The starting design is a 68-residue minibinder with three helices, set against a PepSY domain-containing protein from a Candidatus Woesearchaeota archaeon.

Target: MQEKEDSTDAFDCYDRITKSPEFAGKKDKIDYLAHFFVMLDSKFQKLSNWQIGFYNKKEDLVIVFELTQDSSIKMTESKPLKLKEQHIVEELSLNEVKINFETALENLKKIMNEKYPGNFPMKTMVLLQEKEKIPIWNLTVVTNTYNTLNVKLDAKTGKVIDHSLSSLLSWGTK

Starting binder: SEEKELTREIIVNLIVAITPALTVPHLPAALRKTLKEIKEQIKKLKDEKIKEKLQKALDKIIDFVKNN

This is the structural model for those sequences.
Amino acid sequence: MQEKEDSTDAFDCYDRITKSPEFAGKKDKIDYLAHFFVMLDSKFQKLSNWQIGFYNKKEDLVIVFELTQDSSIKMTESKPLKLKEQHIVEELSLNEVKINFETALENLKKIMNEKYPGNFPMKTMVLLQEKEKIPIWNLTVVTNTYNTLNVKLDAKTGKVIDHSLSSLLSWGTK
Amino acid sequence: SEEKELTREIIVNLIVAITPALTVPHLPAALRKTLKEIKEQIKKLKDEKIKEKLQKALDKIIDFVKNN
């Protein structure tokens, strides 16, 4: 039941946010849709509302909206984190996203069962973003062994772009 | 034990906190909520050696965030 509600909730959240007075009040600062984000618990249930980010090119800011459980709209403005390499915020072509959240999550579970047996989720970060002009479900699982399992799915086709398991120890050498 | 479970949860949340810096650099609101939770969880630890190690890890993440 929750899995199907989650897929509907993401795009319903988008529709309700973009039709809201809060969004209209920020329209002059919004250049395009950047991403969807949600965090999941160990049973793949949502720990957060969907967070939908919109990019402001002039200020290099992401304006994040979320629809709360009481149907209010919460908005924050955030500067991007600086990394050694500049990250380009690409416009997410939502009309090209054909694979919904529920399907992306099922594909993740299949990969975990088939390729990474013995690894169990503690938390999962779900990101829908545009990378190199391709909409991507970027799924990151923190496992019971303190590893990071990353799976990238083409959001148009559902095909697995890549997957990898990285240990916490490799982070310590960074 | 409760102490071991809390330690595990803190470690998972520390990994969660650094992951947006690697994949979602424009999502600091979620990061701030996670950092606040980690700070409170570390306060609940009784083992001062573990507490010190986790506080140092948290401080490194906070410094990374402030410099961006």

Helix 1 lies across the target's strands, with V12, I15, V16 and T19 covering a largely nonpolar patch around target M125, V142 and Y146. The loop that follows, from V24 to L27, reaches target F37, P80 and L81, while the end of helix 3 rests against target L81 to L83. All structures and binding effects here are computed predictions, not measurements. Each trial applies one or more swaps to the baseline, the best design so far.

In trial 1, I15N/T19K/P25F/H26Y is predicted to make the binder far less sticky toward the target. The variant has no reliable placement, so its new contacts are unknown. In the baseline, I15 touches target V142 and Y146, T19 meets target M125 and T140, and P25 and H26 sit by target L81 and P80. Putting polar groups on the nonpolar patch while enlarging the loop residues may be too disruptive, but no swap can be singled out.

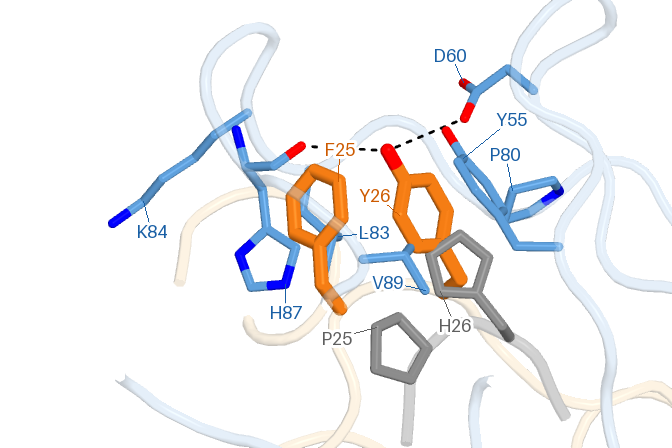
H26Y and P25F near target P80, L83, H87 and V89, with old side chains gray, new ones orange and target residues blue. Dashes in these pictures mark polar contacts in a single prediction; only those that persist from model to model count as bonds in the text.

For the H26Y/F64S variant of trial 2, the modelled interface binds worse. H26 touches target V62, P80 and V89, and F64 in helix 3 covers target L83, but neither replacement keeps a lasting contact. The binder moves, losing the backbone hydrogen bond from P25 to target L81 and the hold of L27 on target H35 and F37. Serine is probably too small and polar to replace the phenyl ring, though either swap could cause the movement.

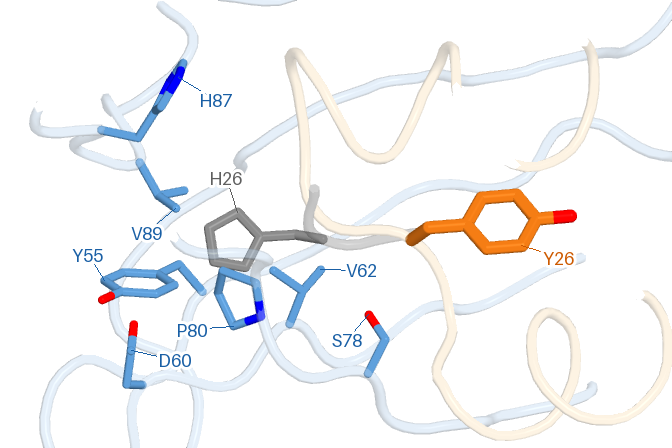
H26Y beside target V62, P80, H87 and V89.

In trial 3, the I15F/A21V/P28F/N67Q variant's predicted grip is far looser than before, and its position on the target is uncertain. A21 and N67 only graze the target in the baseline, whereas I15 lies on target V142 and Y146, and P28 starts helix 2 against target S78. Bulky rings at these closer positions may not fit.

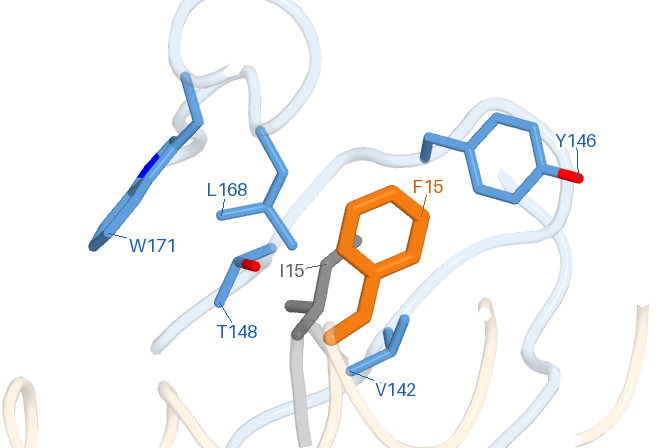
I15F among target V142, Y146, L168 and W171.

Following I11A/I15L/A21I/R32N in trial 4, the binder is expected to bind more weakly. A11 still touches target Y146, L15 adds target L168, and I21 reaches target W171, while N32 gives up a faint contact with target S78. Elsewhere, R8 leaves target M122, L27 leaves target H35, and N13 loses its hydrogen bond to target K123. The new nonpolar contacts apparently do not repay these losses.

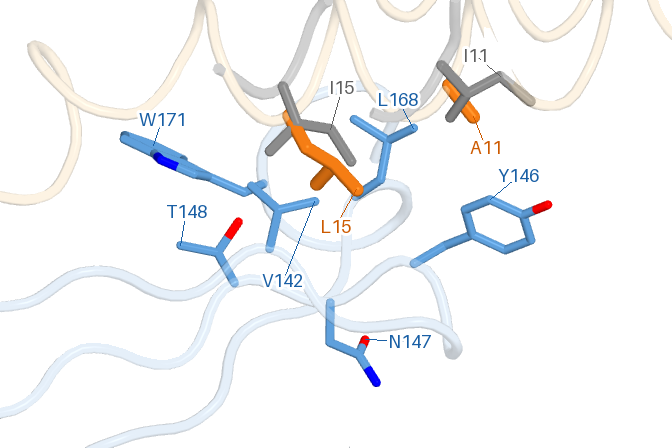
I15L and I11A near target V142, Y146 and L168.

Carrying H26F in trial 5, the binder forms a stronger predicted interaction than the baseline does. The phenylalanine keeps target P80 but lacks the histidine's contacts with target V62 and V89, so added contact does not explain the gain. A plausible reason is that a wholly nonpolar ring is easier to bury here than a polar one. H26F joins the baseline.

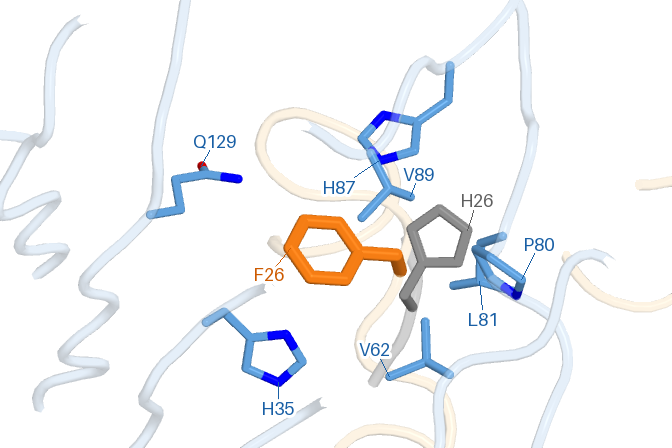
H26F with target V62, P80, L81 and V89.

In trial 6, A21S leaves the binder less sticky in the prediction. A21, in helix 1, only brushes target L83, and serine loses even that. So small a change in contact explains little, but serine favors helices less than alanine does, and its hydroxyl may be poorly suited to a nonpolar neighborhood.

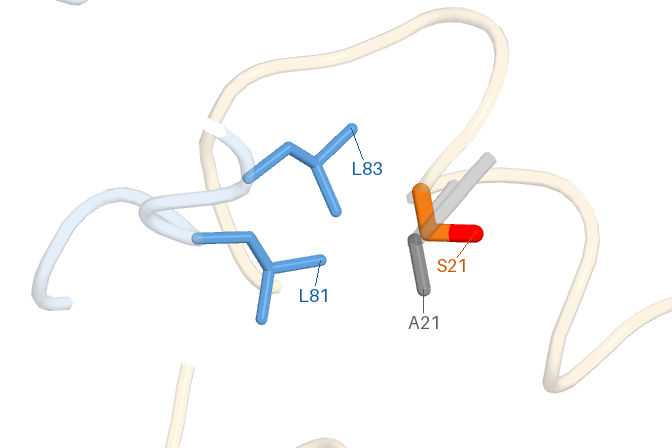
A21S near target L81 and L83.

For N13D/E37D in trial 7, the interface is computed to bind worse. In helix 1, the hydrogen bond from N13 to target K123 becomes a salt bridge, while shortening E37 in helix 2 ends its light contact with the same lysine. A salt bridge need not be an improvement, since charged groups pay a high price for shedding water.

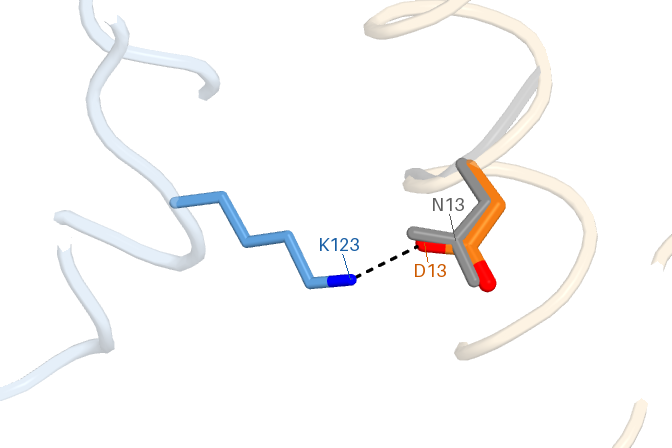
N13D facing target K123.

With I15V/P25V/A30V/E37D in trial 8, the predicted grip is about as tight as before. V15 keeps target V142 and Y146 and adds target L168, and V30 settles against target F37. V25 touches target L127 but lacks the backbone bond to target L81, D37 falls short of target K123, and V16 leaves target M39. Gains and losses may cancel, and the baseline stays.

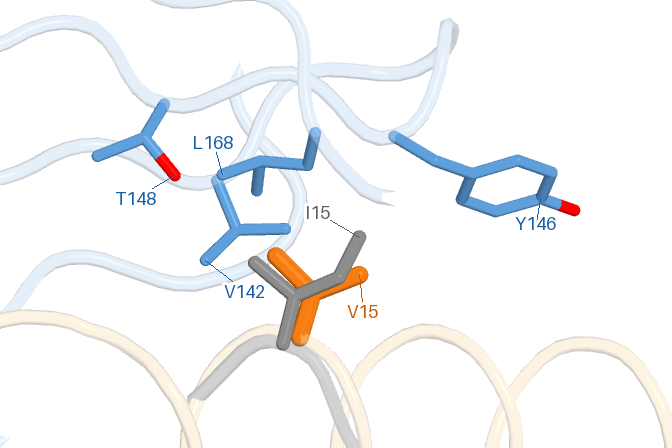
I15V beside target V142, Y146 and L168.

Following A21F/F26Y in trial 9, modelled binding is weaker. F21 rests on target L81 and L83, where alanine makes only glancing contact, and Y26 adds target H35 to target P80. The extra contact does not explain the loss. Every variant with Y26 has fared worse, which suggests an unwelcome hydroxyl, but the same is true of every replacement of A21.

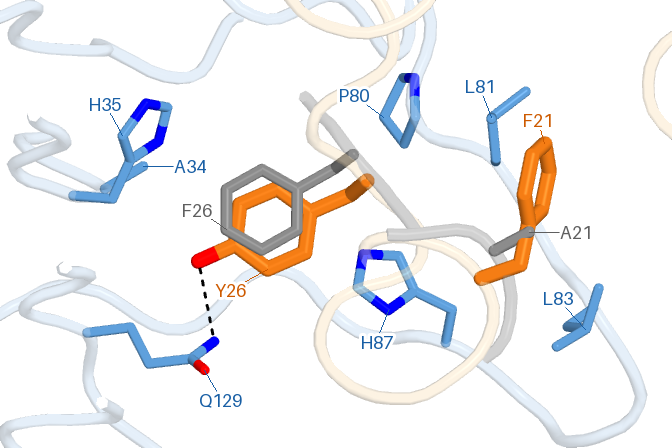
F26Y and A21F around target H35, P80, L81 and L83.

Carrying I11K/I18K/A29I/K33R in trial 10, the binder is predicted to interact more strongly than the baseline. In helix 2, A29 only skims target T76, whereas I29 spreads over target V64, T76, E77 and S78. R33 turns a faint contact with target E66 into a salt bridge, although it lies near the like charge of target K74. In helix 1, K11 keeps target Y146 and adds target W171, which K18 lets go and L14 and I15 now touch. Better seating of helix 2 is a reasonable explanation, but the credit is shared, and all four swaps are carried forward.

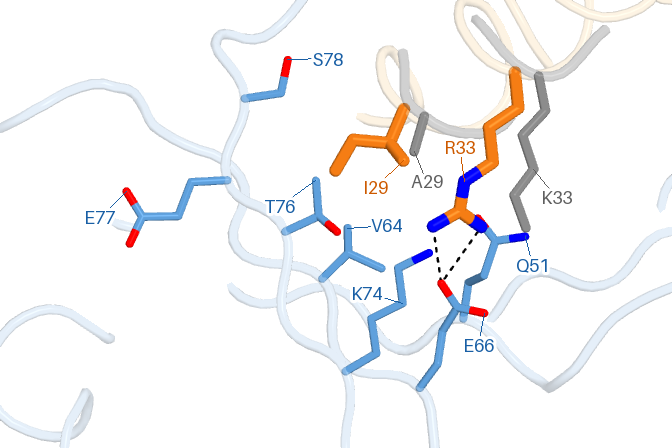
A29I and K33R near target V64, E66, K74, T76 and S78.

In trial 11, N13D/A57V lowers the binder's predicted stickiness. D13 again trades a hydrogen bond for a salt bridge with target K123. In helix 3, A57 grazes target W171 and G172, while V57 meets target L169, and L22 loses target F37 and M125. Both variants with D13 have fared worse, which casts suspicion on the aspartate without isolating it.

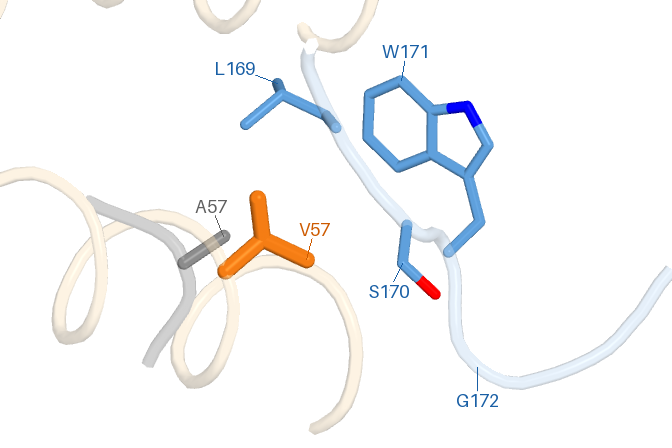
A57V beside target L169, S170, W171 and G172.

For the K11N/L14F variant of trial 12, the interface is expected to bind far worse, and no dependable arrangement emerges. In the baseline, K11 and L14 both lean on target W171, and K11 also on target Y146. Asparagine lacks the long hydrocarbon stem that lysine can lay against a ring, and phenylalanine may crowd the site, though both explanations are conjecture.

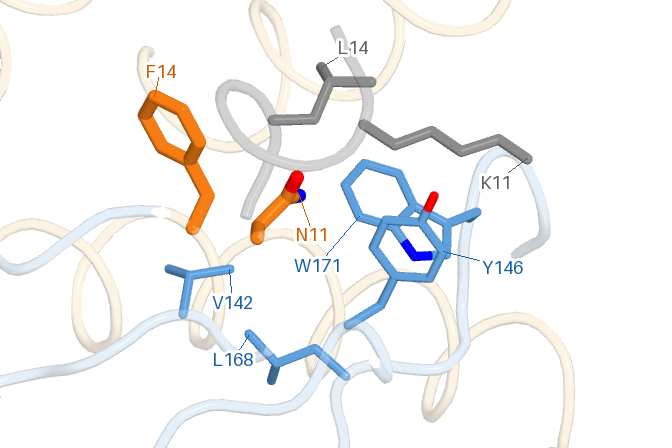
K11N and L14F near target Y146 and W171, with the variant laid onto the earlier design's pose.

In trial 13, the R33N/V65E variant's computed grip is essentially unchanged. N33 gives up the salt bridge with target E66 but also escapes the positive charge of target K74, and these effects may offset each other. Near the end of helix 3, E65 grazes target L81 just as valine does. Neither swap is kept.

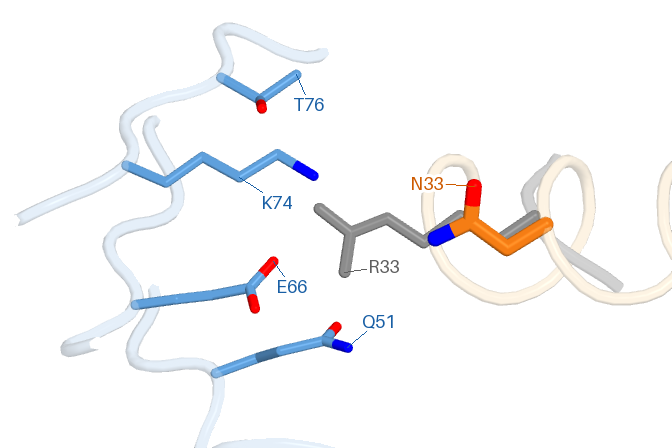
R33N near target E66 and K74.

Following V24Y/R32E in trial 14, the binder is predicted to bind about as strongly as before. In the loop, Y24 reaches target H87 in place of valine's light contacts with target L81 and L83, while E32 loses the hydrogen bond that R32 makes to target S78. That bond appears either dispensable or compensated for, and the baseline is unchanged.

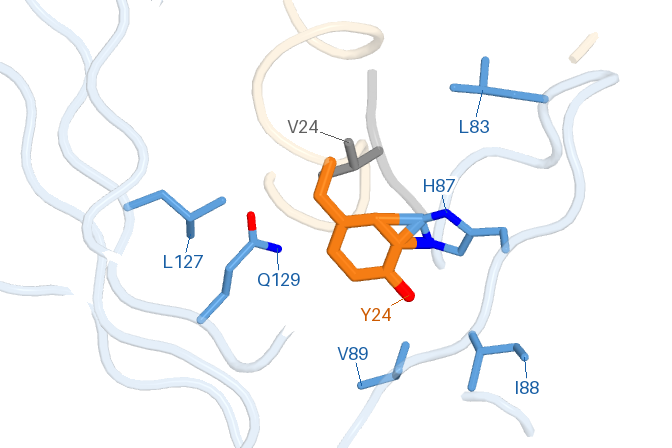
V24Y near target L83, H87, V89 and L127.

Carrying T23K in trial 15, the binder roughly matches the baseline's modelled interaction. T23, at the end of helix 1, only brushes target L81 and L83, and the lysine makes no persistent contact. Its charge can probably stay in water at little cost. The swap is not kept.

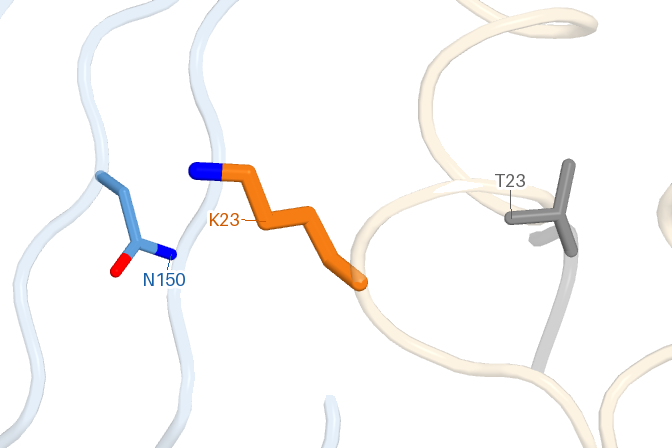
T23K near target N150, with the old binder laid onto the new pose.

In trial 16, L22T makes little difference to predicted stickiness. L22, in helix 1, covers target F37 and M125, and the smaller threonine loses both. The binder resettles, with V24 taking up target L127 as L27 leaves it. This adjustment may absorb the loss, and the baseline retains its leucine.

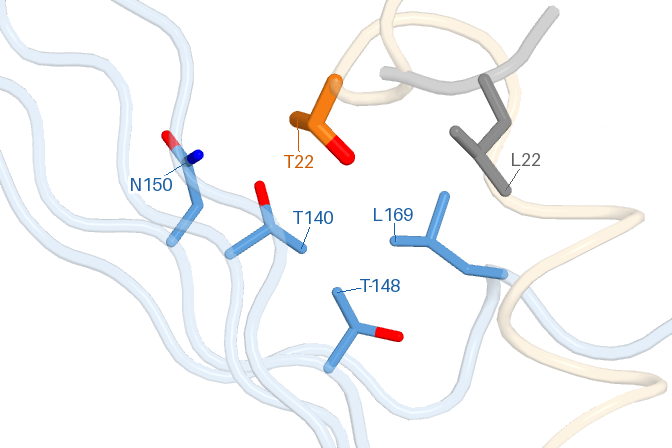
L22T near target T140, T148, N150 and L169, with the old binder laid onto the new pose.

For P20L/A57V in trial 17, the predicted interface binds far better. P20 has no lasting contact, whereas L20 lies on target F37 and M125. Leucine suits these nonpolar side chains, and it restores a backbone NH that proline denies helix 1. V57 only skims target W171 to T173, while L22 and I61 replace L14 and I15 against target W171. P20L is the likelier cause, since A57V also appears in a losing variant, but it is never tested alone. Both swaps enter the baseline.

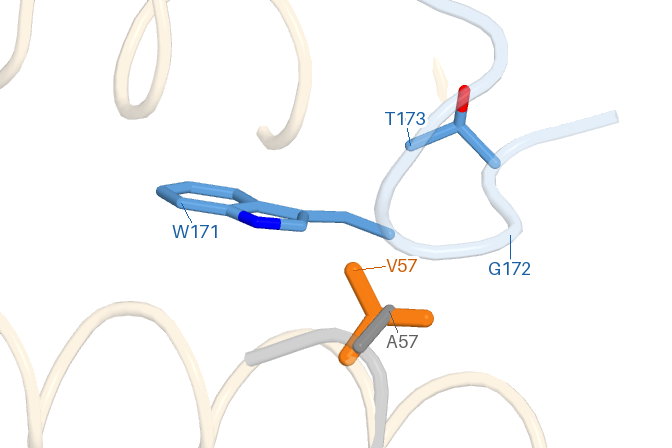
A57V beside target W171, G172 and T173.

In trial 18, the K4E/I29V variant's expected grip is much the same as before. Position 4, early in helix 1, stays clear of the target with either charge. V29 keeps target V64 and T76 and loses target S78, suggesting that a smaller branched side chain suffices. Neither swap is kept.

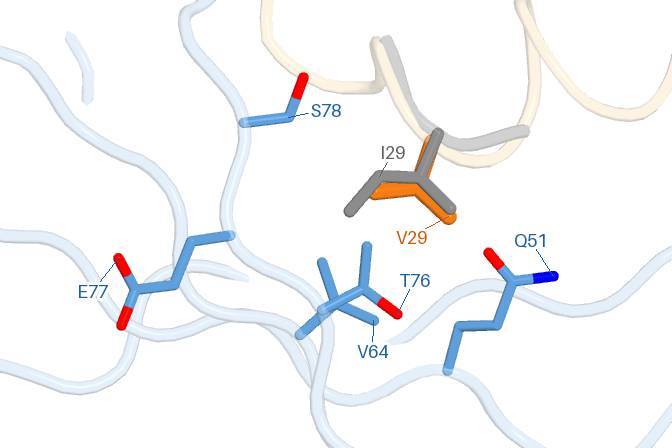
I29V against target V64, T76 and S78.

The best design overall is the one from trial 17, which carries I11K/I18K/P20L/H26F/A29I/K33R/A57V. It has a confidently modelled interface and is predicted to bind far better than the starting design.

Final binder: SEEKELTREIKVNLIVAKTLALTVPFLPIALRRTLKEIKEQIKKLKDEKIKEKLQKVLDKIIDFVKNN

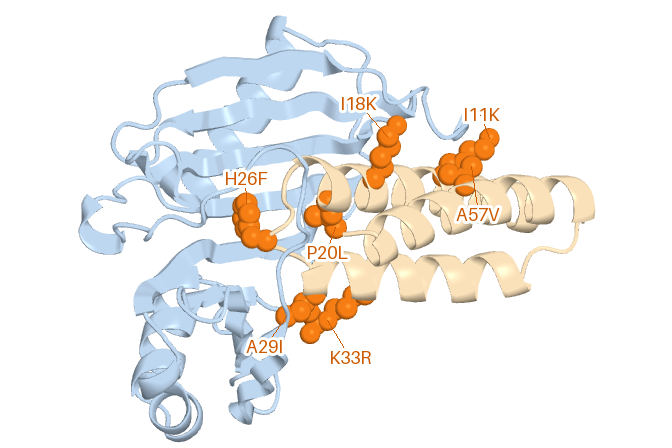
The final complex, with the target pale blue, the binder pale orange and the side chains that differ from the start as orange spheres.

For this target, the predictions favor a continuous nonpolar surface across its strands. In helix 1, V12, I15 and V16 cover the patch formed by target M39, M125, V142 and Y146, and L20 extends that cover to target F37. Position 15 seems best served by a branched aliphatic side chain such as isoleucine or valine. The loop and helix 2 continue the surface, with phenylalanine at 26 near target V89 and L127, leucine at 27 on target F37, and isoleucine or valine at 29 on target V64 and T76. K18, L22 and I61 meet target W171, F64 covers target L83, and P25 makes a backbone bond to target L81.

The predictions also favor keeping a neutral N13 against target K123 and a small alanine at 21, while binder positions 4, 23, 32 and 33 appear more forgiving. They argue against serine at 21 and, on the weaker evidence of combined swaps, against aspartate at 13, asparagine or phenylalanine at 15, tyrosine at 26, serine at 64 and the K11N/L14F pair. An added salt bridge or a larger side chain does not reliably improve predicted binding here, and the largest gain comes with the pair of swaps that puts a leucine on the target's nonpolar face.